Designing a nanobody against Acinetobacter PrtN

A proline in a loop is the landmark of this site on the pyocin activator protein PrtN from Acinetobacter. Beside it runs a helix that mixes acidic and hydrophobic side chains.

Target sequence: MLTDLTTSDYLFLKYRSVHIKLEDVVKEYYPNLNKENMLTRARQQRFPFTCFRIDESQKGAFFVNLHELAEVIDDIYRIQYSIFQNKVQKAIKAS

Starting nanobody: QVQLQESGGGLVQPGGSLRLSCAASGTGSIIYSPGWYRQAPGKERELVASIFSSGRTNYAESVEGRFTISRDNVKNTLYLQMNSLKPEDTAMYYCRDRLRGSWGQGTQVTVSS

Predicted starting complex, target first:
Amino acid sequence: MLTDLTTSDYLFLKYRSVHIKLEDVVKEYYPNLNKENMLTRARQQRFPFTCFRIDESQKGAFFVNLHELAEVIDDIYRIQYSIFQNKVQKAIKAS
Amino acid sequence: QVQLQESGGGLVQPGGSLRLSCAASGTGSIIYSPGWYRQAPGKERELVASIFSSGRTNYAESVEGRFTISRDNVKNTLYLQMNSLKPEDTAMYYCRDRLRGSWGQGTQVTVSS
């Protein structure tokens, strides 16, 4: 059970939706980004995932696809782990 | 830091085709959450196409059906096939790693008779 769940499986358990409100994603993963800047970044498509509106009655609300978010989270970890490994190797060689 | 280099731009007649390429270099030559953007004179830079490792693609409405984004994971190269080009497609085209925020220097596409 513990080792077989994907990132998207965990995100689904957390958000219980295939499309997640951008505000909820930002509150979790970009906690210092205020609402005005969040909306500007979304309109400019500057997030690493697609920001879109599902229906016009939800003016101002952006959503993020669960699977795109999962891919971004995994990529962030992959990059950060590589940076960590390089720092560890430099520290070992310097000692 | 990844470095991105676009190529394949040029002058083409309306209705013509071009294929843009974006090569990544530097440590870890992978382009994360890649996208093509364009900027016409006097306009803001806009996202034209994006692709994810799942194969999911997204296109601006203005280019859907005419442009195709693809990638070659062996060469770490991003492509934009542009068909049925129109004068309004004239712009500087940029490749971007949307996760790192990195931009290429751009390649000019000019559609003129």
């Amino acid at each position: 059970m513990l080792t077989d769940l994907t990132t998207s499986d965990y995100l689904f358990l957390k958000y219980r939706s295939v499309h997640i409100k951008l505000e909820d994603v930002v509150k979790e993963y970009y906690p210092n980004l205020n609402k005005e800047n969040m909306l500007t970044r979304a309109r400019q498509q500057r997030f690493p995932f697609t920001c879109f509106r599902i229906d016009e009655s939800q003016k101002g609300a952006f959503f993020v696809n669960l699977h795109e978010l999962a891919e971004v989270i995994d990529d962030i970890y992959r990059i950060q782990y590589s940076i960590f490994q390089n720092k560890v190797q430099k520290a070992i060689k310097a000692s | 830091q990844v470095q991105l280099q676009e190529s394949g731009g040029g002058l083409v007649q309306p209705g013509g085709s071009l294929r843009l390429s974006c090569a990544a270099s530097g440590t870890g030559s992978i382009i994360y959450s890649p996208g093509w953007y364009r900027q016409a004179p006097g306009k803001e830079r806009e996202l034209v196409a994006s692709i994810f490792s799942s194969g999911r693609t997204n296109y601006a409405e203005s280019v859907e059906g005419r442009f195709t984004i693809s990638r070659d994971n062996v060469k770490n190269t991003l492509y934009l096939q542009m068909n049925s080009l129109k004068p309004e497609d004239t712009a500087m085209y940029y490749c971007r790693d949307r996760l790192r925020g990195s931009w290429g220097q751009g390649t000019q596409v000019t559609v003129s008779s």

All structures here are computed, and each outcome reflects a calculated assessment of the interface rather than a measurement. Numbering is sequential along each chain, not by an antibody scheme.

At the start, binder Ser33, Arg98 and Leu99 gather around that proline, target Pro48. Binder Tyr32 and Leu99 cover the target helix near Asp75 and Ile79, while the binder's CDR2 loop faces target Glu68 and Glu71. Each round modifies the incumbent, the best design so far.

Round 1. Would the p.Gly28Ile variant bind better or worse than the starting design? Prediction: neither; about the same. Gly28, in the binder's CDR1, has no lasting contact, and isoleucine only grazes target Ile79 and Ser82. Binder Arg100 also settles against Ile79, but the starting design stays.

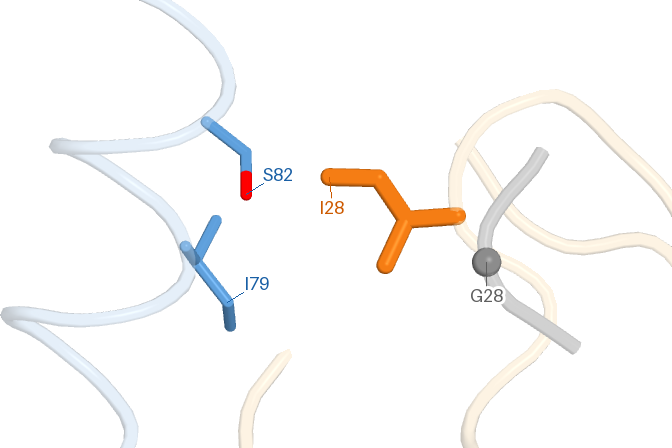
The p.Gly28Ile substitution, with the old residue gray, the new orange, and target Ile79 and Ser82 blue. Here and below, any dashes link polar atoms that lie close in one sampled model; a bond that most other predictions lack is treated as absent in the text.

Round 2. Is the nanobody a worse binder after p.Gly28Ile + p.Ser29Ala + p.Phe52Met? Prediction: no, it binds better. Binder Ile28 now rests on target Ser82, position 29 remains out of contact, and Met52 in CDR2 lies against target Glu68 and Glu71 as phenylalanine did. Binder Arg96 and Arg98 gain hydrogen bonds to the target backbone at Arg46 and Pro48, and binder Arg100 meets target Ile79. No single substitution can take the credit, and all three carry forward.

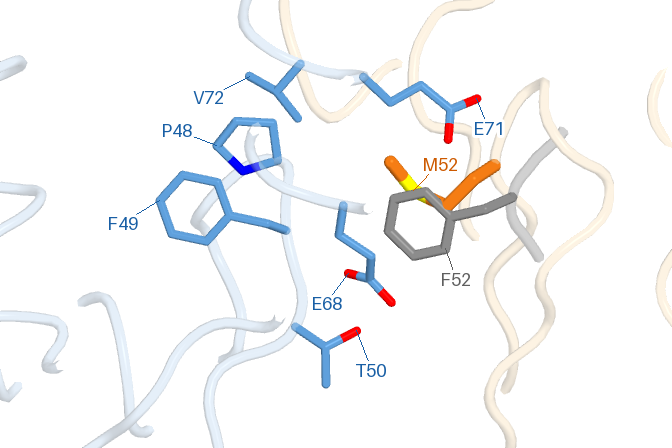
The p.Phe52Met substitution with target Pro48, Glu68, Glu71 and Val72.

Round 3. Which label fits p.Ser50Arg + p.Leu99Ile: beneficial, detrimental or neutral? Prediction: strongly detrimental. In CDR2, serine only brushes target Thr50, whereas arginine forms a salt bridge with target Glu68. In CDR3, isoleucine keeps leucine's helix contacts but trades target Pro48 for Val72. Binder Ser33 also stops packing against Pro48, and framework Tyr37 and Leu47 lose their contacts with target Gln45. These losses may outweigh the gains, which include a salt bridge from binder Arg98 to Glu68.

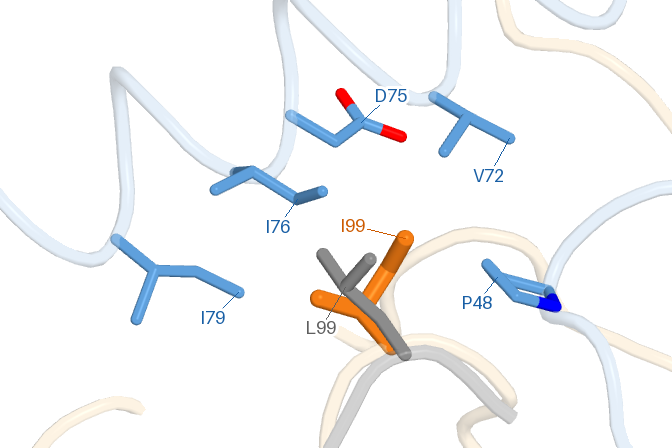
The p.Leu99Ile substitution among target Pro48, Val72, Asp75, Ile76 and Ile79.

Round 4. Does p.Tyr32Phe + p.Arg98Gly + p.Arg100Val improve binding? Prediction: no, it makes binding far worse. In the incumbent, Tyr32 covers target Asp75 and Ile79, Arg98 holds target Pro48, and Arg100 leans on Ile79. The variant sheds a hydroxyl and two positive charges beside an acidic helix, but it cannot be placed reliably, so the cause is unresolved.

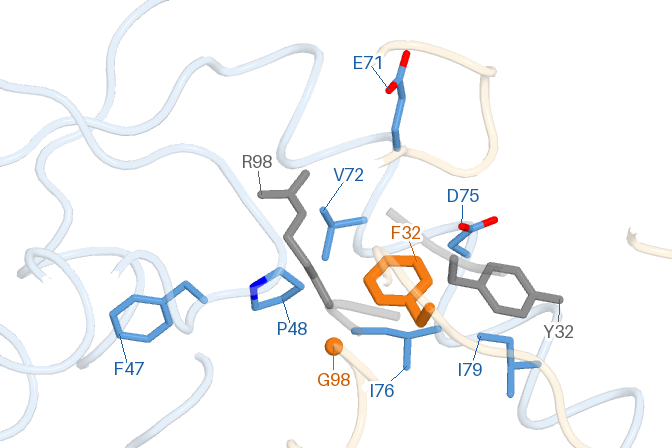
The p.Tyr32Phe + p.Arg98Gly substitutions near target Pro48, Asp75 and Ile79.

Round 5. Could p.Tyr32His + p.Met52Asn + p.Ser54Arg cost the binder some of its grip? Prediction: yes, the grip loosens greatly. Histidine offers target Asp75 and Ile79 a smaller ring, asparagine offers target Glu68 and Glu71 less packing surface, and arginine replaces a serine hydrogen-bonded to Glu71. Any of these could matter, as no dependable complex emerges.

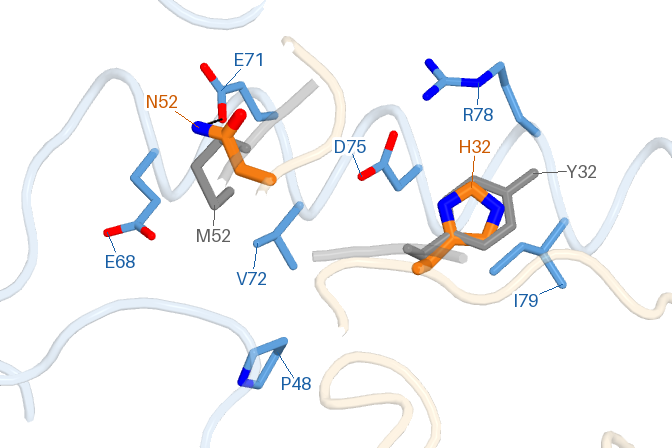
The p.Tyr32His + p.Met52Asn substitutions with target Glu68, Glu71, Asp75 and Ile79.

Round 6. Can p.Ser50Gly + p.Asn58Thr + p.Arg98Met be regarded as beneficial for engaging the target? Prediction: no, it is highly detrimental. Binder Ser50 makes little contact beforehand, but Asn58 in CDR2 hydrogen-bonds to target Thr50 and Glu68, and Arg98 in CDR3 to the backbone of target Pro48. Threonine may fall short, and methionine's side chain cannot donate such a bond, though the variant's placement is uncertain.

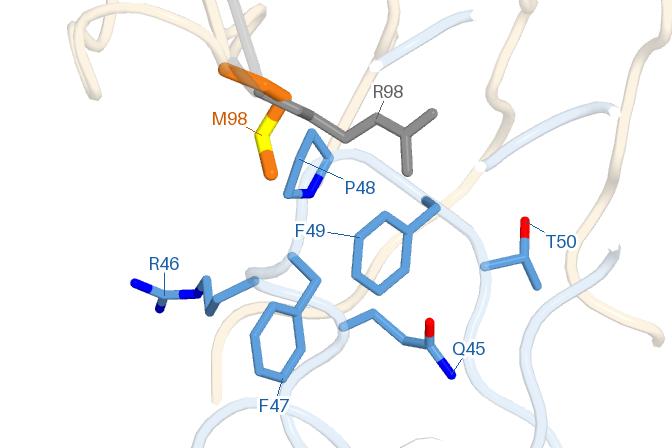
The p.Arg98Met substitution, laid onto the earlier design's pose, beside target Gln45 through Thr50.

Round 7. Would the p.Ser50Asn variant bind better or worse than the incumbent? Prediction: neither; about the same. The longer amide hydrogen-bonds to target Thr50, which serine only skims, and to target Glu68. Meanwhile binder Ser54 loses its bonds to target Glu71, so gains and losses may cancel. Serine stays.

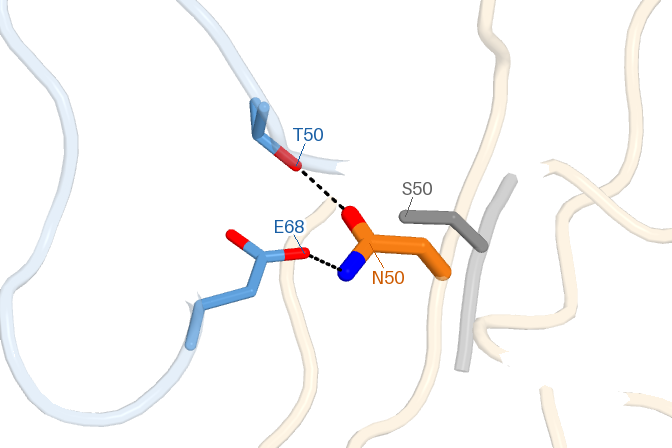
The p.Ser50Asn substitution with target Thr50 and Glu68.

Round 8. Is the nanobody a worse binder than the incumbent after p.Ile30Thr + p.Arg56Ser? Prediction: no, it binds better. Position 30 in CDR1 makes no stable contact either way, and serine in CDR2 gives up arginine's packing against target Glu68. Elsewhere, binder Met52 reaches target His67, and binder Arg96 and Arg98 gain hydrogen bonds to the target's Gln45 backbone and Thr50, while binder Ser54 loses its bonds to target Glu71. The benefit may therefore be indirect. Both substitutions carry forward.

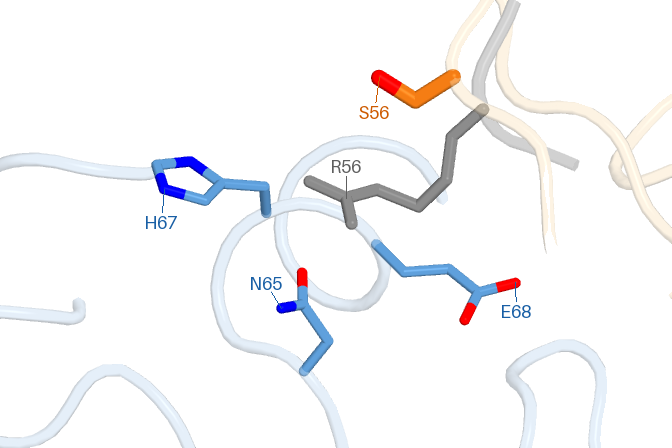
The p.Arg56Ser substitution near target Asn65, His67 and Glu68.

Round 9. Is p.Ile28Val + p.Ser33Pro best labelled beneficial, detrimental or neutral? Prediction: severely detrimental. Valine shortens the side chain resting on target Ser82, and proline cannot donate serine's hydrogen bond to the backbone of target Pro48. Proline might also distort CDR1, but there is no trustworthy pose to check.

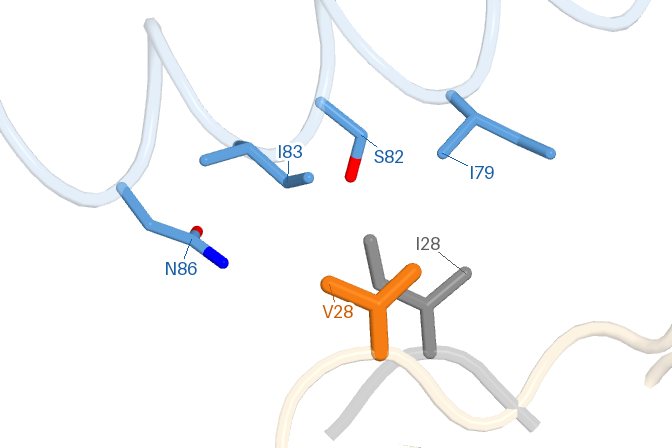
The p.Ile28Val substitution with target Ile79, Ser82, Ile83 and Asn86.

Round 10. Does p.Ser33Asp + p.Arg98Leu improve binding? Prediction: no, it makes binding much worse. The incumbent's Ser33 bonds to the backbone of target Pro48, while its Arg98 lies against that proline, bonds to target Thr50 and pairs with target Glu68. The variant finds no convincing position, plausibly because it loses hydrogen-bond donors and brings negative charge toward an acidic surface.

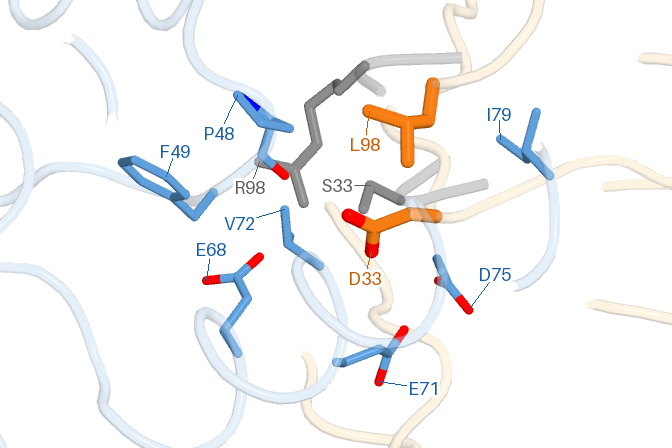
The p.Ser33Asp + p.Arg98Leu substitutions, laid onto the earlier design's pose, near target Pro48, Glu68, Glu71 and Asp75.

Round 11. Could p.Arg98Lys cost the binder some of its grip? Prediction: yes, the grip loosens sharply. Lysine preserves the packing against target Pro48 and the salt bridge to target Glu68, but loses the hydrogen bond to target Thr50. Charge alone seems insufficient: arginine's flat guanidinium group can donate hydrogen bonds across a wider span.

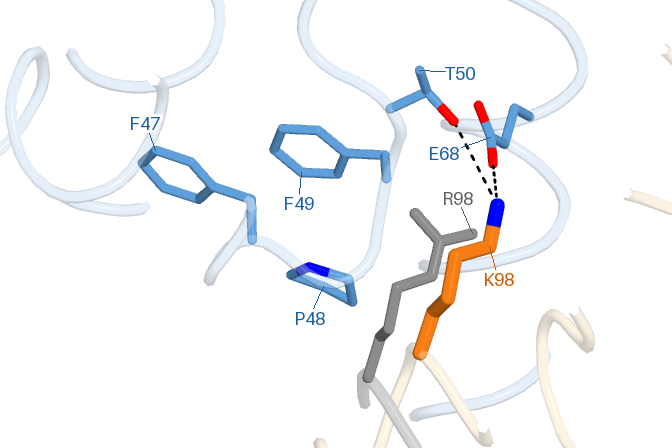
The p.Arg98Lys substitution with target Pro48, Thr50 and Glu68.

Round 12. Can p.Arg100Lys be regarded as beneficial for engagement? Prediction: no, it is strongly detrimental. Both side chains lie against target Ile79 from CDR3, and the only loss is the bond from binder Arg96 to the backbone of target Gln45. The contacts do not explain so large a drop.

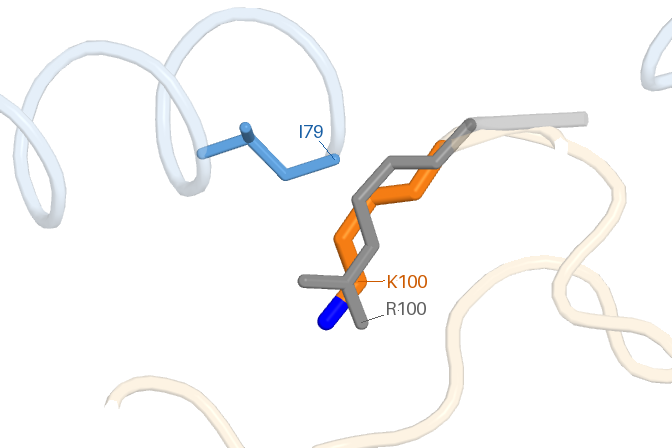
The p.Arg100Lys substitution beside target Ile79.

Round 13. Would the p.Tyr32His + p.Ser54Arg + p.Arg98Gly variant bind better or worse than the incumbent? Prediction: far worse. Glycine deletes the side chain linking target Pro48, Thr50 and Glu68, histidine shrinks the ring over target Asp75 and Ile79, and arginine adds bulk where serine just brushes target Glu71. With no reliable complex, the effects cannot be separated.

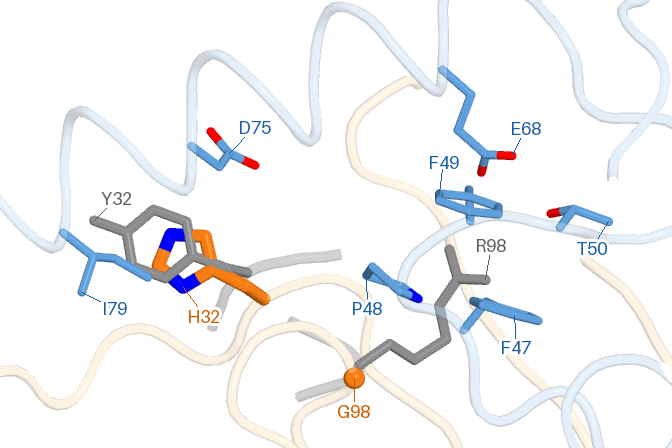
The p.Tyr32His + p.Arg98Gly substitutions with target Pro48, Thr50, Glu68, Asp75 and Ile79.

Round 14. Is the nanobody a worse binder after p.Ser50Gly + p.Arg100Asn? Prediction: yes, it binds much worse. Binder Ser50 touches target Thr50 and Glu68 only lightly, while binder Arg100 rests on target Ile79. The new contacts are uncertain, but round 12 makes the missing arginine a reasonable suspect.

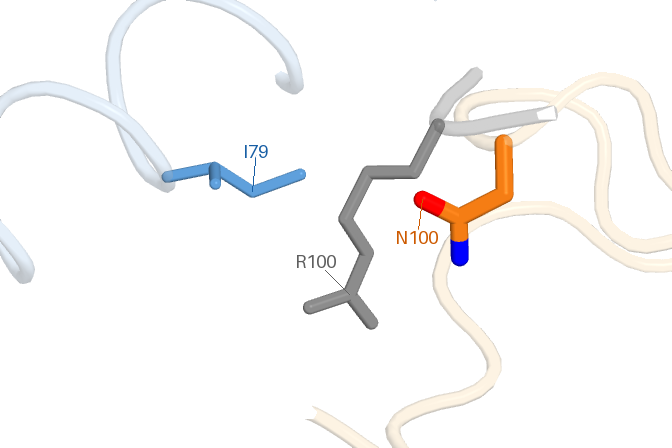
The p.Arg100Asn substitution beside target Ile79.

Round 15. Which label suits p.Ile31Val + p.Met52Phe: beneficial, detrimental or neutral? Prediction: highly detrimental. Position 31 in CDR1 stays out of steady contact. Phenylalanine keeps methionine's contacts with target Glu68 and Glu71 but loses His67. Despite gains along the helix, binder Ser33 and Ser53 lose their bonds to target Pro48 and Glu71, respectively. Flexible methionine may fit better than a rigid ring, in keeping with round 2, though neither round isolates it.

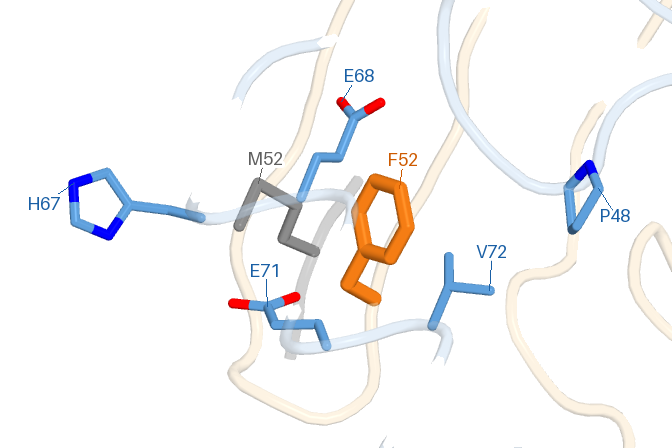
The p.Met52Phe substitution near target His67, Glu68 and Glu71.

Round 16. Does p.Arg98Met improve binding? Prediction: no, it makes binding far worse. Methionine could in principle cover target Pro48, but it cannot reproduce arginine's hydrogen bond to target Thr50 or salt bridge to target Glu68. No credible pose results, suggesting that a long side chain is not enough.

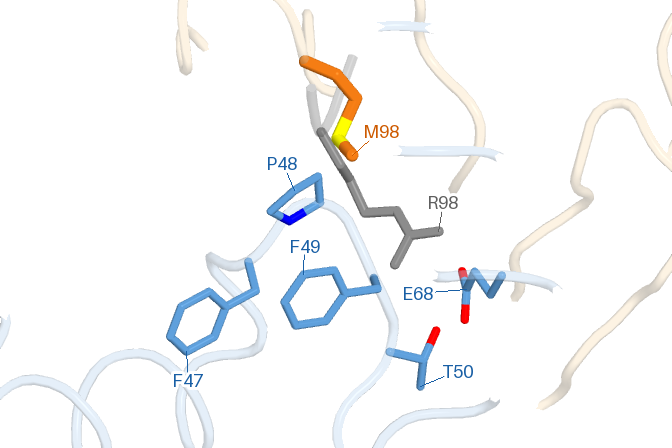
The p.Arg98Met substitution, laid onto the earlier design's pose, with target Pro48, Thr50 and Glu68.

Round 17. Could p.Tyr32Ile + p.Ser50Leu + p.Leu99Ile weaken the binder's grip? Prediction: yes, by a wide margin. Binder Ile32 keeps target Asp75 but loses Ile79, and binder Leu50 makes as little contact as serine. Binder Ile99 gains target Val72 while leaving Pro48 and Ile79. As in round 3, contacts from binder Ser33, Tyr37 and Leu47 to the target loop suffer, hinting that isoleucine's branching near the backbone fits poorly at position 99.

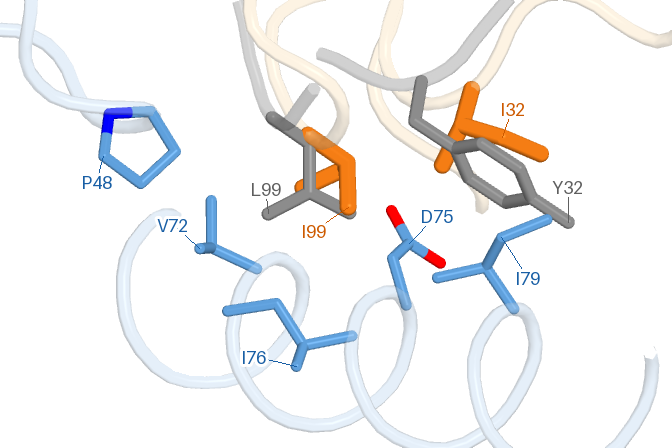
The p.Tyr32Ile + p.Leu99Ile substitutions among target Pro48, Val72, Asp75, Ile76 and Ile79.

Round 18. Can p.Pro34Ala be regarded as beneficial for engagement? Prediction: yes, it is beneficial. Neither residue at this CDR1 position holds a target contact. However, binder Ser33 regains its packing against target Pro48, and binder Ser53 and Ser54 gain bonds to target Asp75 and Glu71, respectively. Some contacts lapse, including binder Met52 with target His67. Removing proline's backbone constraint may let neighbouring residues settle better, and alanine is kept.

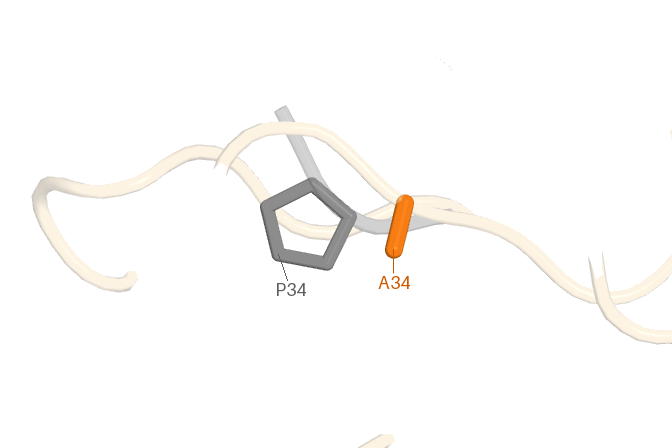
The p.Pro34Ala substitution, with no target residue near enough to draw.

The best design overall carries p.Gly28Ile + p.Ser29Ala + p.Ile30Thr + p.Pro34Ala + p.Phe52Met + p.Arg56Ser. It is predicted to bind far better than the start, with a confidently modelled interface.

Final sequence: QVQLQESGGGLVQPGGSLRLSCAASGTIATIYSAGWYRQAPGKERELVASIMSSGSTNYAESVEGRFTISRDNVKNTLYLQMNSLKPEDTAMYYCRDRLRGSWGQGTQVTVSS

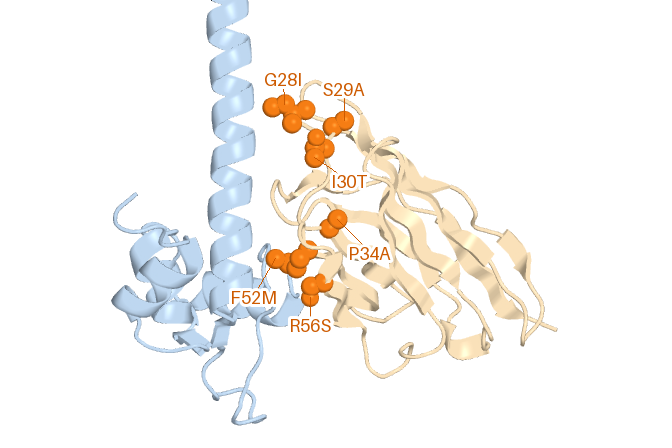
The final complex, with the target pale blue, the binder pale orange and side chains that differ from the start as orange spheres.

The predictions favor a binder that holds the target's Pro48 loop and the neighbouring helix together. The clearest preferences are for arginine at binder positions 98 and 100, where even lysine fares badly. In the final model, Arg98 covers target Pro48 and bonds to the backbone of target Gln45 and Phe47, while Arg100 rests on target Ile79. Alanine is favored over proline at binder position 34, apparently indirectly.

Combined substitutions give more tentative support to binder Leu99 spanning loop and helix, Tyr32 as a broad ring over the helix, Ser33 as a small donor to the loop backbone, and flexible Met52 against target Glu68 and Glu71. Binder Ser53 and Ser54 supply hydrogen bonds to the acidic helix, and binder position 50 accepts serine or asparagine. The predictions discourage replacing the binder's Arg98 or Arg100, adding CDR2 arginines merely because the helix is acidic, and gaining helix contacts at the expense of the target loop.